Interviewer: The target is a metal-dependent transcriptional regulator from Deferribacterales.
Target sequence: MSNKLTMNMEDYLEAIFIILKDNPVARVTEIADRLGVKKSSVTNALKLLADKRLINYDRYSHITLTEEGEKYASEIYHKHTTLTKFLVEILCVDRKRAEENACRIEHVIDKDIFDKFERFLSFFMKNDKECLNVKEFINKEKNNK
The starting design is an antibody Fv, heavy chain (HC) and light chain (LC), each numbered sequentially.
Starting sequences: VH: EVQLVESGGGLVQPGGSLRLSCAASEFTLDEYKTSWVRQAPGKGLEWVSVIGKSGGTRYADSVKGRFTISRDNSKNTLYLQMNSLRAEDTGVYYCARTSDGGFDYWGQGTLVTVSS VL: DIQMTQSPSSLSASVGDRVTITCQASQDVYYHLNWYQQKPGKAPKLLIFDAHTNQTGVPSRFSASGSGTDFTFTISSLQPEDIATYYCHQSLFLPYTFGQGTRLEIK
All structures here are modelled, and each effect is a computed comparison of predicted interfaces, not a laboratory measurement. Trial 1 is LC H52Y, in CDR-L2. Does this mutation cost us anything in binding to the target?

Designer: No, it is predicted to gain binding, so Tyr52 joins the working design. LC His52 rests only on the target's Lys126. Tyr52 reaches Ser122 and Met125 as well, while LC Tyr31 gives up its packing against Glu118. My inference is that the larger aromatic ring covers more of this helix.

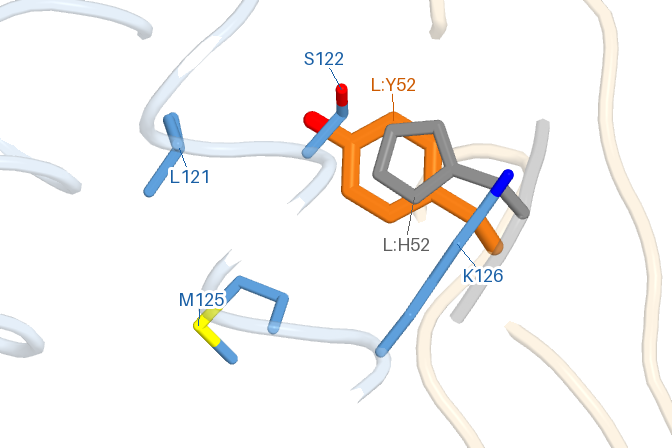
LC H52Y beside the target's Leu121, Ser122, Met125 and Lys126, with the old side chain in gray, the new one in orange and the target in blue. Here and below, any dashes link polar atoms that lie close in one sampled model; the description keeps to bonds found in a majority of the models.

Interviewer: Trial 2 combines two CDR-L1 mutations with one in CDR-L3: LC Y30F/Y31H/F93V. Would ordering it give me a better binder than I have now?

Designer: No, a much worse binder is predicted, and the working design stays as it was. Phe30 still packs on the target's Ser74 and His78, and touches Glu75 too. His31 keeps His78 and Thr82 but has fewer hydrogen bonds than Tyr31, losing those to Thr81 and to the backbone of Thr82. Val93 holds Phe17 and Glu70 but lets go of Ser74, which LC Leu92 picks up. Across the interface, HC Lys33 loses its salt bridge with Asp22. The smaller side chains at 31 and 93 may both hurt, but this trial can't divide the blame.

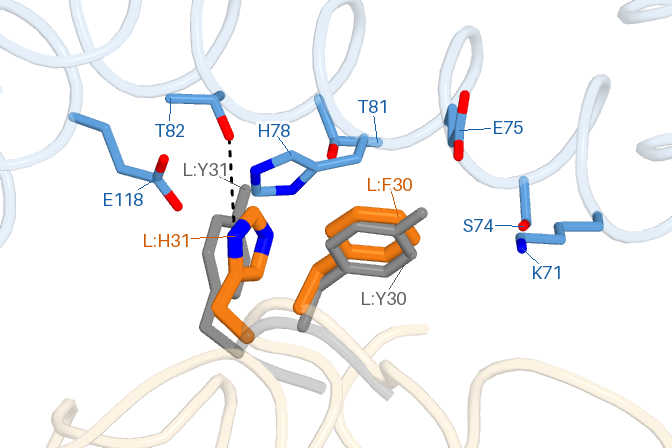
LC Y30F and Y31H beside the target's Lys71, Ser74, Glu75, His78, Thr81, Thr82 and Glu118.

Interviewer: Trial 3 returns to CDR-L2 with LC Y52T. Predict the consequence for target engagement.

Designer: Probably weaker engagement, so Tyr52 stays. It packs on the target's Ser122, Met125 and Lys126; Thr52 loses all three and only brushes Lys85. Threonine is probably too small to cover that patch. HC Lys33 also loses its packing and salt bridge with Asp22, a change the contacts don't explain.

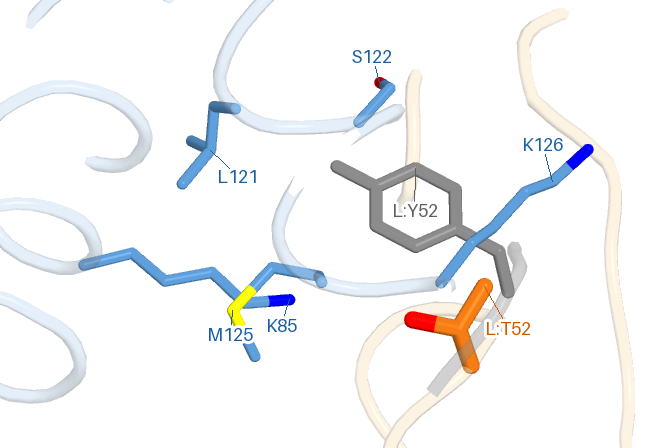
LC Y52T beside the target's Lys85, Leu121, Ser122, Met125 and Lys126.

Interviewer: In trial 4, CDR-L1 receives an acidic residue: LC Y30E. Say whether it raises binding.

Designer: It doesn't; the prediction is that it lowers binding severely. We keep Tyr30, which packs on the target's Ser74 and His78. With Glu30 the model no longer settles on a reliable way of docking, so there are no new contacts to compare. The likeliest reason is the loss of the aromatic ring that lay against this helix.

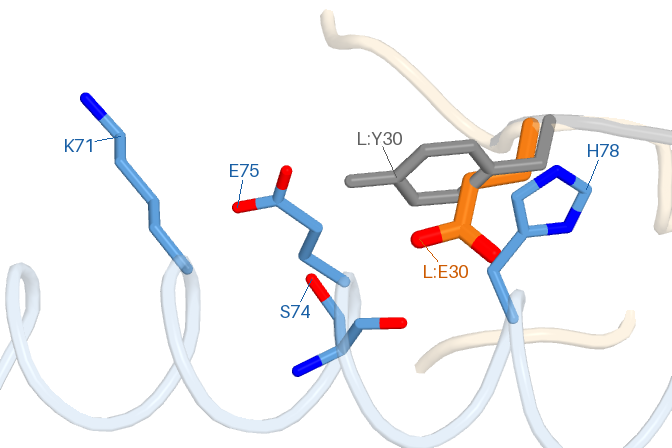
LC Y30E, laid onto the earlier design's pose, beside the target's Lys71, Ser74, Glu75 and His78.

Interviewer: Trial 5 moves to the heavy chain, with HC S54R in CDR-H2. Does it improve complementarity at the interface with the target?

Designer: No, binding is predicted to be essentially unchanged, and the working design keeps Ser54. That serine has no lasting contact with the target, and Arg54 doesn't establish one either. Added length and positive charge probably count for little when the side chain finds no stable partner.

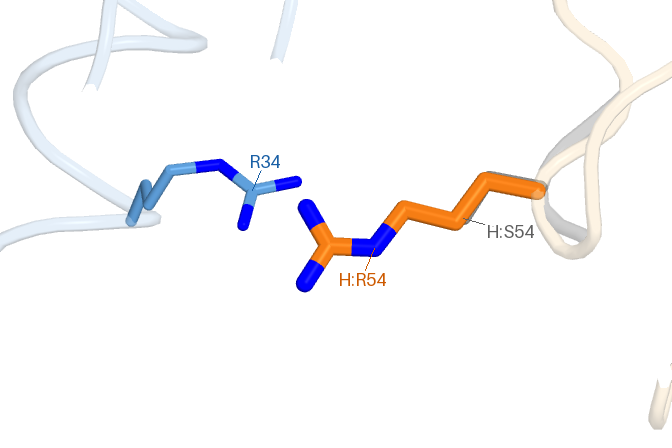
HC S54R beside the target's Arg34.

Interviewer: Trial 6 joins one CDR-L2 mutation to two in CDR-L3: LC T53N/S91H/L94A. Would this variant bind the target weaker than the working design, or stronger?

Designer: Stronger, by the prediction, and all three mutations are carried forward. Thr53 only grazes the target's Lys85 and Met125, whereas Asn53 packs on Met125. Ser91 has only a glancing contact with Lys21; His91 forms a hydrogen bond to it through its own backbone, not its ring. Ala94 gives up Leu94's packing on that same lysine.

Nearby, LC Tyr31 now packs on Lys85 and Glu118, and LC His32 hydrogen-bonds to His78, while HC Arg58 loses its packing on Pro24. The gains may outweigh the losses, but the three mutations share the credit.

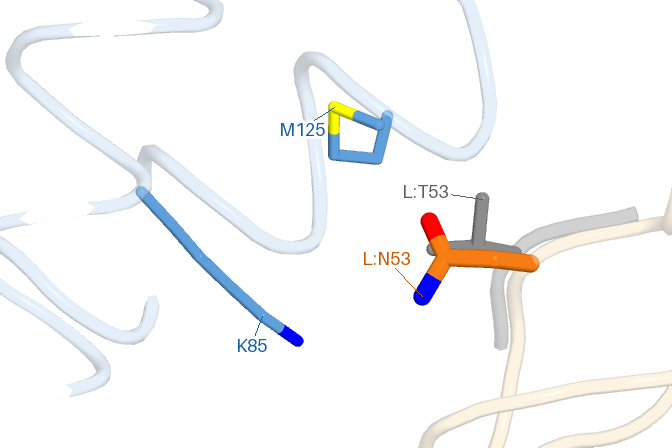
LC T53N beside the target's Lys85 and Met125.

Interviewer: Trial 7 is HC E31D/LC Y30G/LC Y31T, touching CDR-H1 and CDR-L1. Does it cost us anything in binding to the target?

Designer: Yes, a large loss of binding is predicted, so none of it is kept. HC Glu31 has no lasting target contact to begin with. LC Tyr30 packs on Glu75 and His78, and LC Tyr31 packs on His78, Thr82, Lys85 and Glu118, with hydrogen bonds to Thr82's side chain and backbone. The variant has no dependable modelled pose, so its contacts can't be read. Removing two aromatic rings at once is a plausible cause, though the trial doesn't separate them.

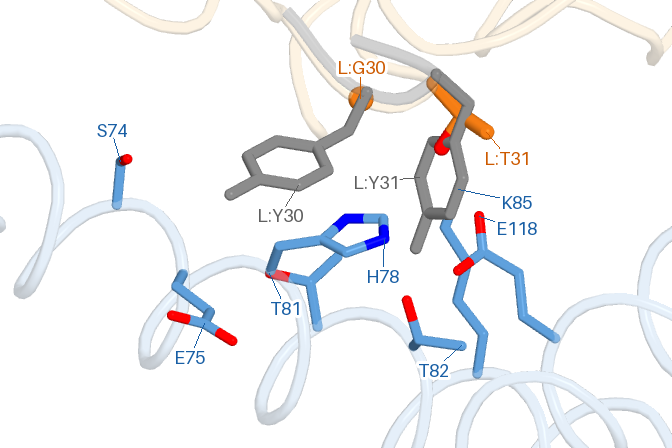
LC Y30G and Y31T, laid onto the earlier design's pose, beside the target's Ser74, Glu75, His78, Thr81, Thr82, Lys85 and Glu118.

Interviewer: Trial 8 spans CDR-L2 and CDR-L3: LC D50E/Y52K/F93L. Would ordering it give me a better binder than I have now?

Designer: No, a far worse one is expected, and the working design stands. Asp50 forms a salt bridge with the target's Lys85; Glu50, though still acidic, merely touches it. Lys52 loses Met125 and has only slight contact with Ser122 and Lys126. Leu93 keeps Phe17 and Glu70 but loses Ser74. Placing a lysine near the target's Lys126 probably doesn't help, since like charges repel, but the three effects can't be untangled.

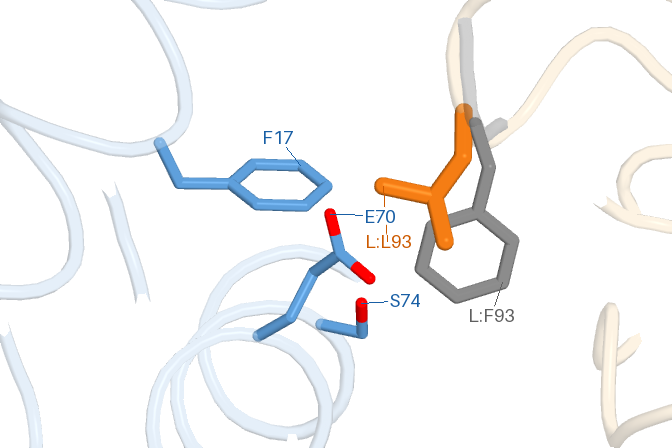
LC F93L beside the target's Phe17, Glu70 and Ser74.

Interviewer: Trial 9 tests position 50 alone, reversing its charge: LC D50K. Predict the consequence for target engagement.

Designer: Probably much weaker engagement, so Asp50 remains. Its salt bridge with the target's Lys85 disappears, and Lys50 finds no lasting contact in its place. LC Tyr31 stops packing on Lys85 too. The natural inference is that two positive charges now face each other where opposite charges had paired.

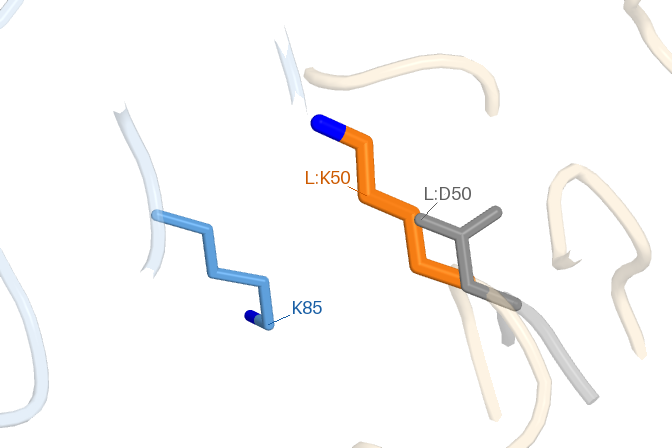
LC D50K beside the target's Lys85.

Interviewer: Trial 10 removes just a hydroxyl group, with LC Y52F. Say whether it raises binding.

Designer: It doesn't; predicted binding is flat, and Tyr52 stays. Phe52 packs on the same three target residues, Ser122, Met125 and Lys126. That suggests the aromatic ring does the work here and the hydroxyl adds little.

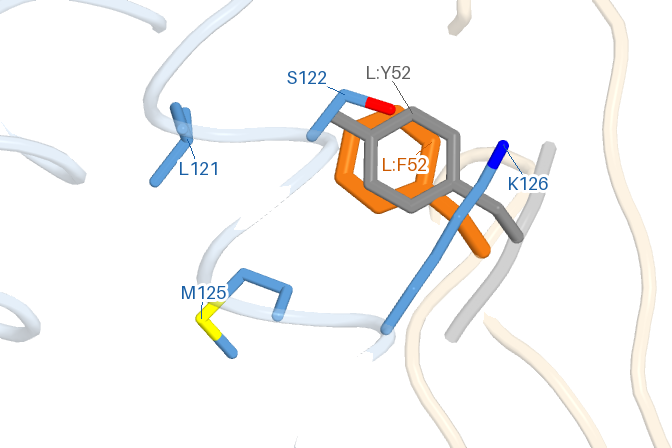
LC Y52F beside the target's Leu121, Ser122, Met125 and Lys126.

Interviewer: Trial 11 is HC G56R/HC D100Y/LC Y31N, in CDR-H2, CDR-H3 and CDR-L1. Does it improve complementarity at the interface with the target?

Designer: No, binding is predicted to worsen greatly, and the working design is unchanged. The heavy chain does gain contacts: Gly56 barely meets Asp22 and Asn23, while Arg56 forms a salt bridge with the target's Glu30, and Tyr100 packs on the target's Arg95 where Asp100 had no lasting contact. LC His32 also packs on Tyr77. But Asn31 keeps only a faint touch on His78, losing the rest of Tyr31's packing and its hydrogen bonds to Thr82. That loss may outweigh the gains, though the bundle can't prove it.

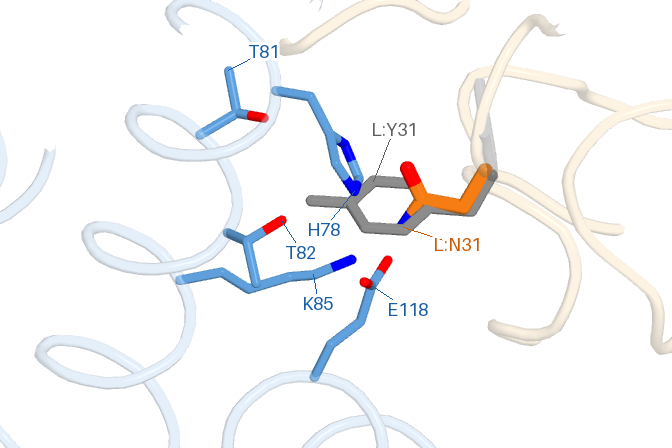
LC Y31N beside the target's His78, Thr81, Thr82, Lys85 and Glu118.

Interviewer: Trial 12 is HC T57R, in CDR-H2. Would this variant bind the target weaker than the working design, or stronger?

Designer: Probably neither; the prediction is roughly equal, and Thr57 stays. This residue meets the target's Asp22 through a hydrogen bond between the two backbones, and Arg57 keeps it. Because the side chain isn't part of that bond, changing it probably matters little. LC Tyr31 does lose its packing on Lys85, without a visible penalty.

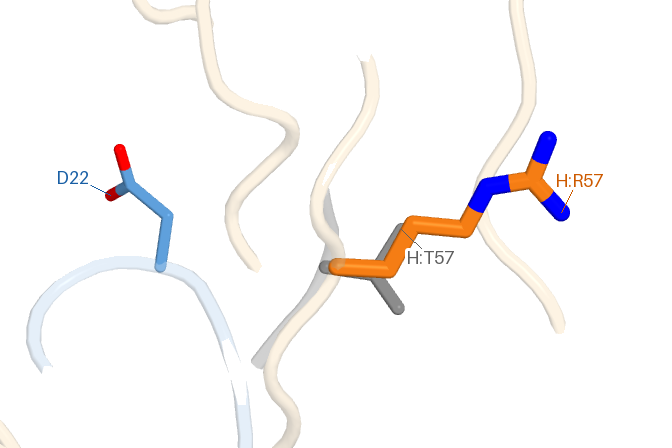
HC T57R beside the target's Asp22.

Interviewer: Trial 13 takes a CDR-L1 mutation from trial 2 and tests it alone: LC Y31H. Does it cost us anything in binding to the target?

Designer: Yes, some binding is predicted to be lost, so Tyr31 stays. His31 still packs on the target's His78 and Glu118 and adds a hydrogen bond to Glu118. It loses its packing on Thr82 and Lys85 and both hydrogen bonds to Thr82. LC His32 gains packing on Tyr77, apparently not enough to compensate. Histidine is smaller than tyrosine and probably can't span the same surface.

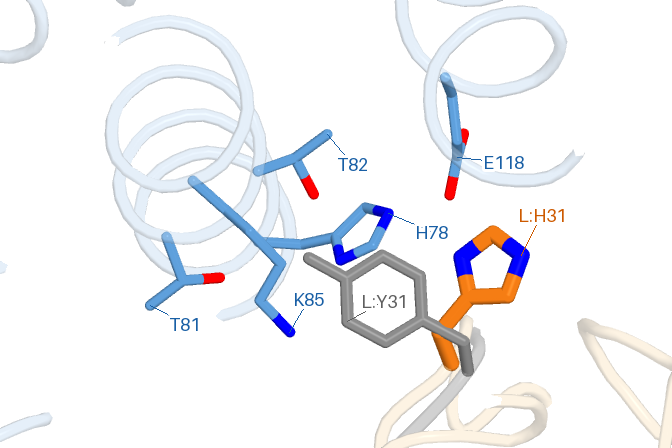
LC Y31H beside the target's His78, Thr81, Thr82, Lys85 and Glu118.

Interviewer: Trial 14 puts a greasy but non-aromatic residue in CDR-L2: LC Y52L. Would ordering it give me a better binder than I have now?

Designer: No, a worse binder is predicted, and Tyr52 holds its place. Leu52 keeps the target's Ser122 but loses Met125 and Lys126. LC Tyr31 gains a hydrogen bond to Thr81, which doesn't rescue the prediction. Greasiness alone seems insufficient here; the broad aromatic ring appears to matter.

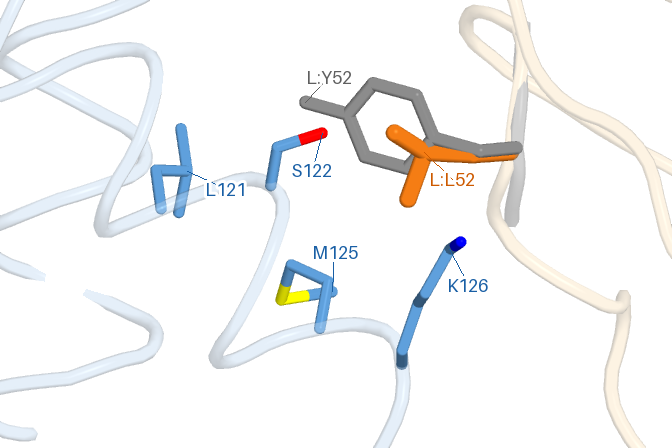
LC Y52L beside the target's Leu121, Ser122, Met125 and Lys126.

Interviewer: Trial 15 is next door in CDR-L2, with LC N53L. Predict the consequence for target engagement.

Designer: Probably no real change, so Asn53 stays. Leu53 still packs on the target's Met125 and adds Lys85, and LC Tyr31 gains a hydrogen bond to Thr81. The contacts don't explain why these additions bring no predicted benefit.

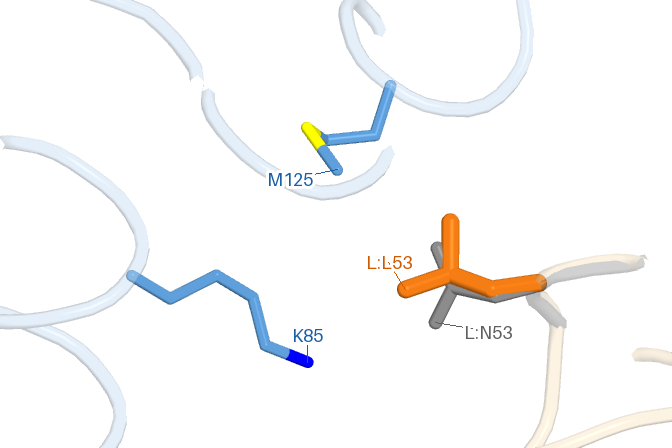
LC N53L beside the target's Lys85 and Met125.

Interviewer: Trial 16 revisits CDR-L1 with a polar, uncharged residue: LC Y30N. Say whether it raises binding.

Designer: It doesn't; it is predicted to lower binding severely, and Tyr30 remains. That tyrosine packs on the target's Glu75 and His78. With Asn30 the model again fails to commit to a docked arrangement, so the new contacts are unknown. Since asparagine carries no charge, losing the aromatic ring is the simplest explanation, and it fits Y30E as well.

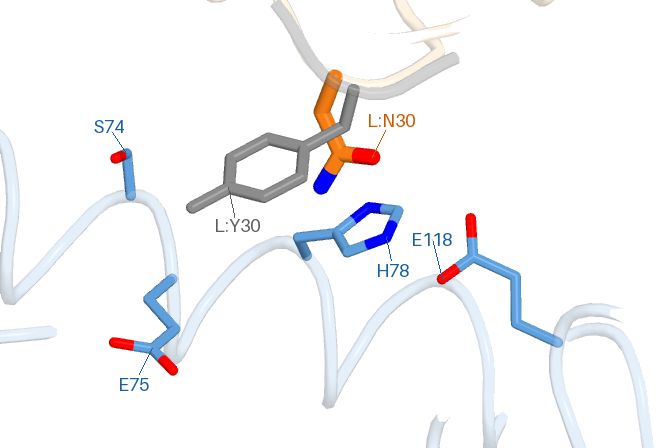
LC Y30N, laid onto the earlier design's pose, beside the target's Ser74, Glu75, His78 and Glu118.

Interviewer: So which design comes out on top?

Designer: The one from trial 6: the start plus LC H52Y/T53N/S91H/L94A. It is predicted to bind far better than the starting design.
Final sequences: VH: EVQLVESGGGLVQPGGSLRLSCAASEFTLDEYKTSWVRQAPGKGLEWVSVIGKSGGTRYADSVKGRFTISRDNSKNTLYLQMNSLRAEDTGVYYCARTSDGGFDYWGQGTLVTVSS VL: DIQMTQSPSSLSASVGDRVTITCQASQDVYYHLNWYQQKPGKAPKLLIFDAYNNQTGVPSRFSASGSGTDFTFTISSLQPEDIATYYCHQHLFAPYTFGQGTRLEIK

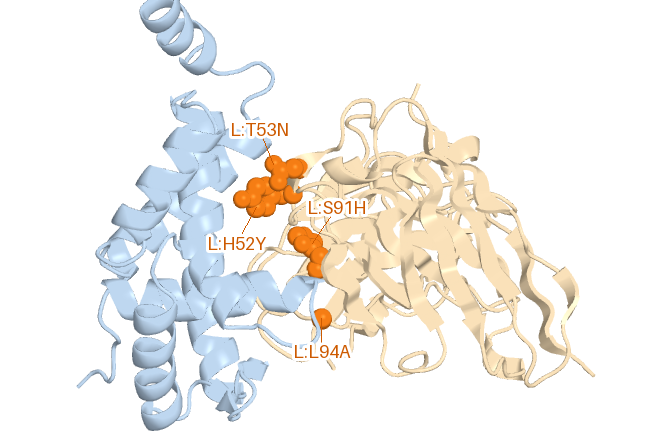
The whole final complex, target in pale blue and binder in pale orange, with the side chains that differ from the start as orange spheres.

Interviewer: What does this target want from a binder?

Designer: The predictions favor a light chain that lays aromatic rings along the target's helices. At LC 52 they favor tyrosine or phenylalanine over Ser122, Met125 and Lys126; histidine, threonine and leucine all fare worse. At LC 30, keep tyrosine against Glu75 and His78, and avoid glutamate and asparagine. Phenylalanine there was tried only in a losing combination, so it remains open. At LC 31, tyrosine is favored over histidine for its reach across His78, Thr82, Lys85 and Glu118; threonine and asparagine appeared only in losing combinations.

LC 50 wants aspartate to pair with Lys85. Lysine is clearly disfavored, and glutamate is doubtful, having failed only alongside other mutations. LC Phe93 fills a site beside Phe17, Glu70 and Ser74. Keeping it is prudent, though its replacements were never tested alone.

On the heavy chain, Lys33 pairs with Asp22, and Arg58 packs on Asp22 and Asn23 and hydrogen-bonds to the backbone of Leu20. Neither was mutated, so their importance is inferred from contacts alone. HC 54 and 57 tolerate arginine, and LC 53 accepts asparagine or leucine, so the predictions show little to gain from those swaps.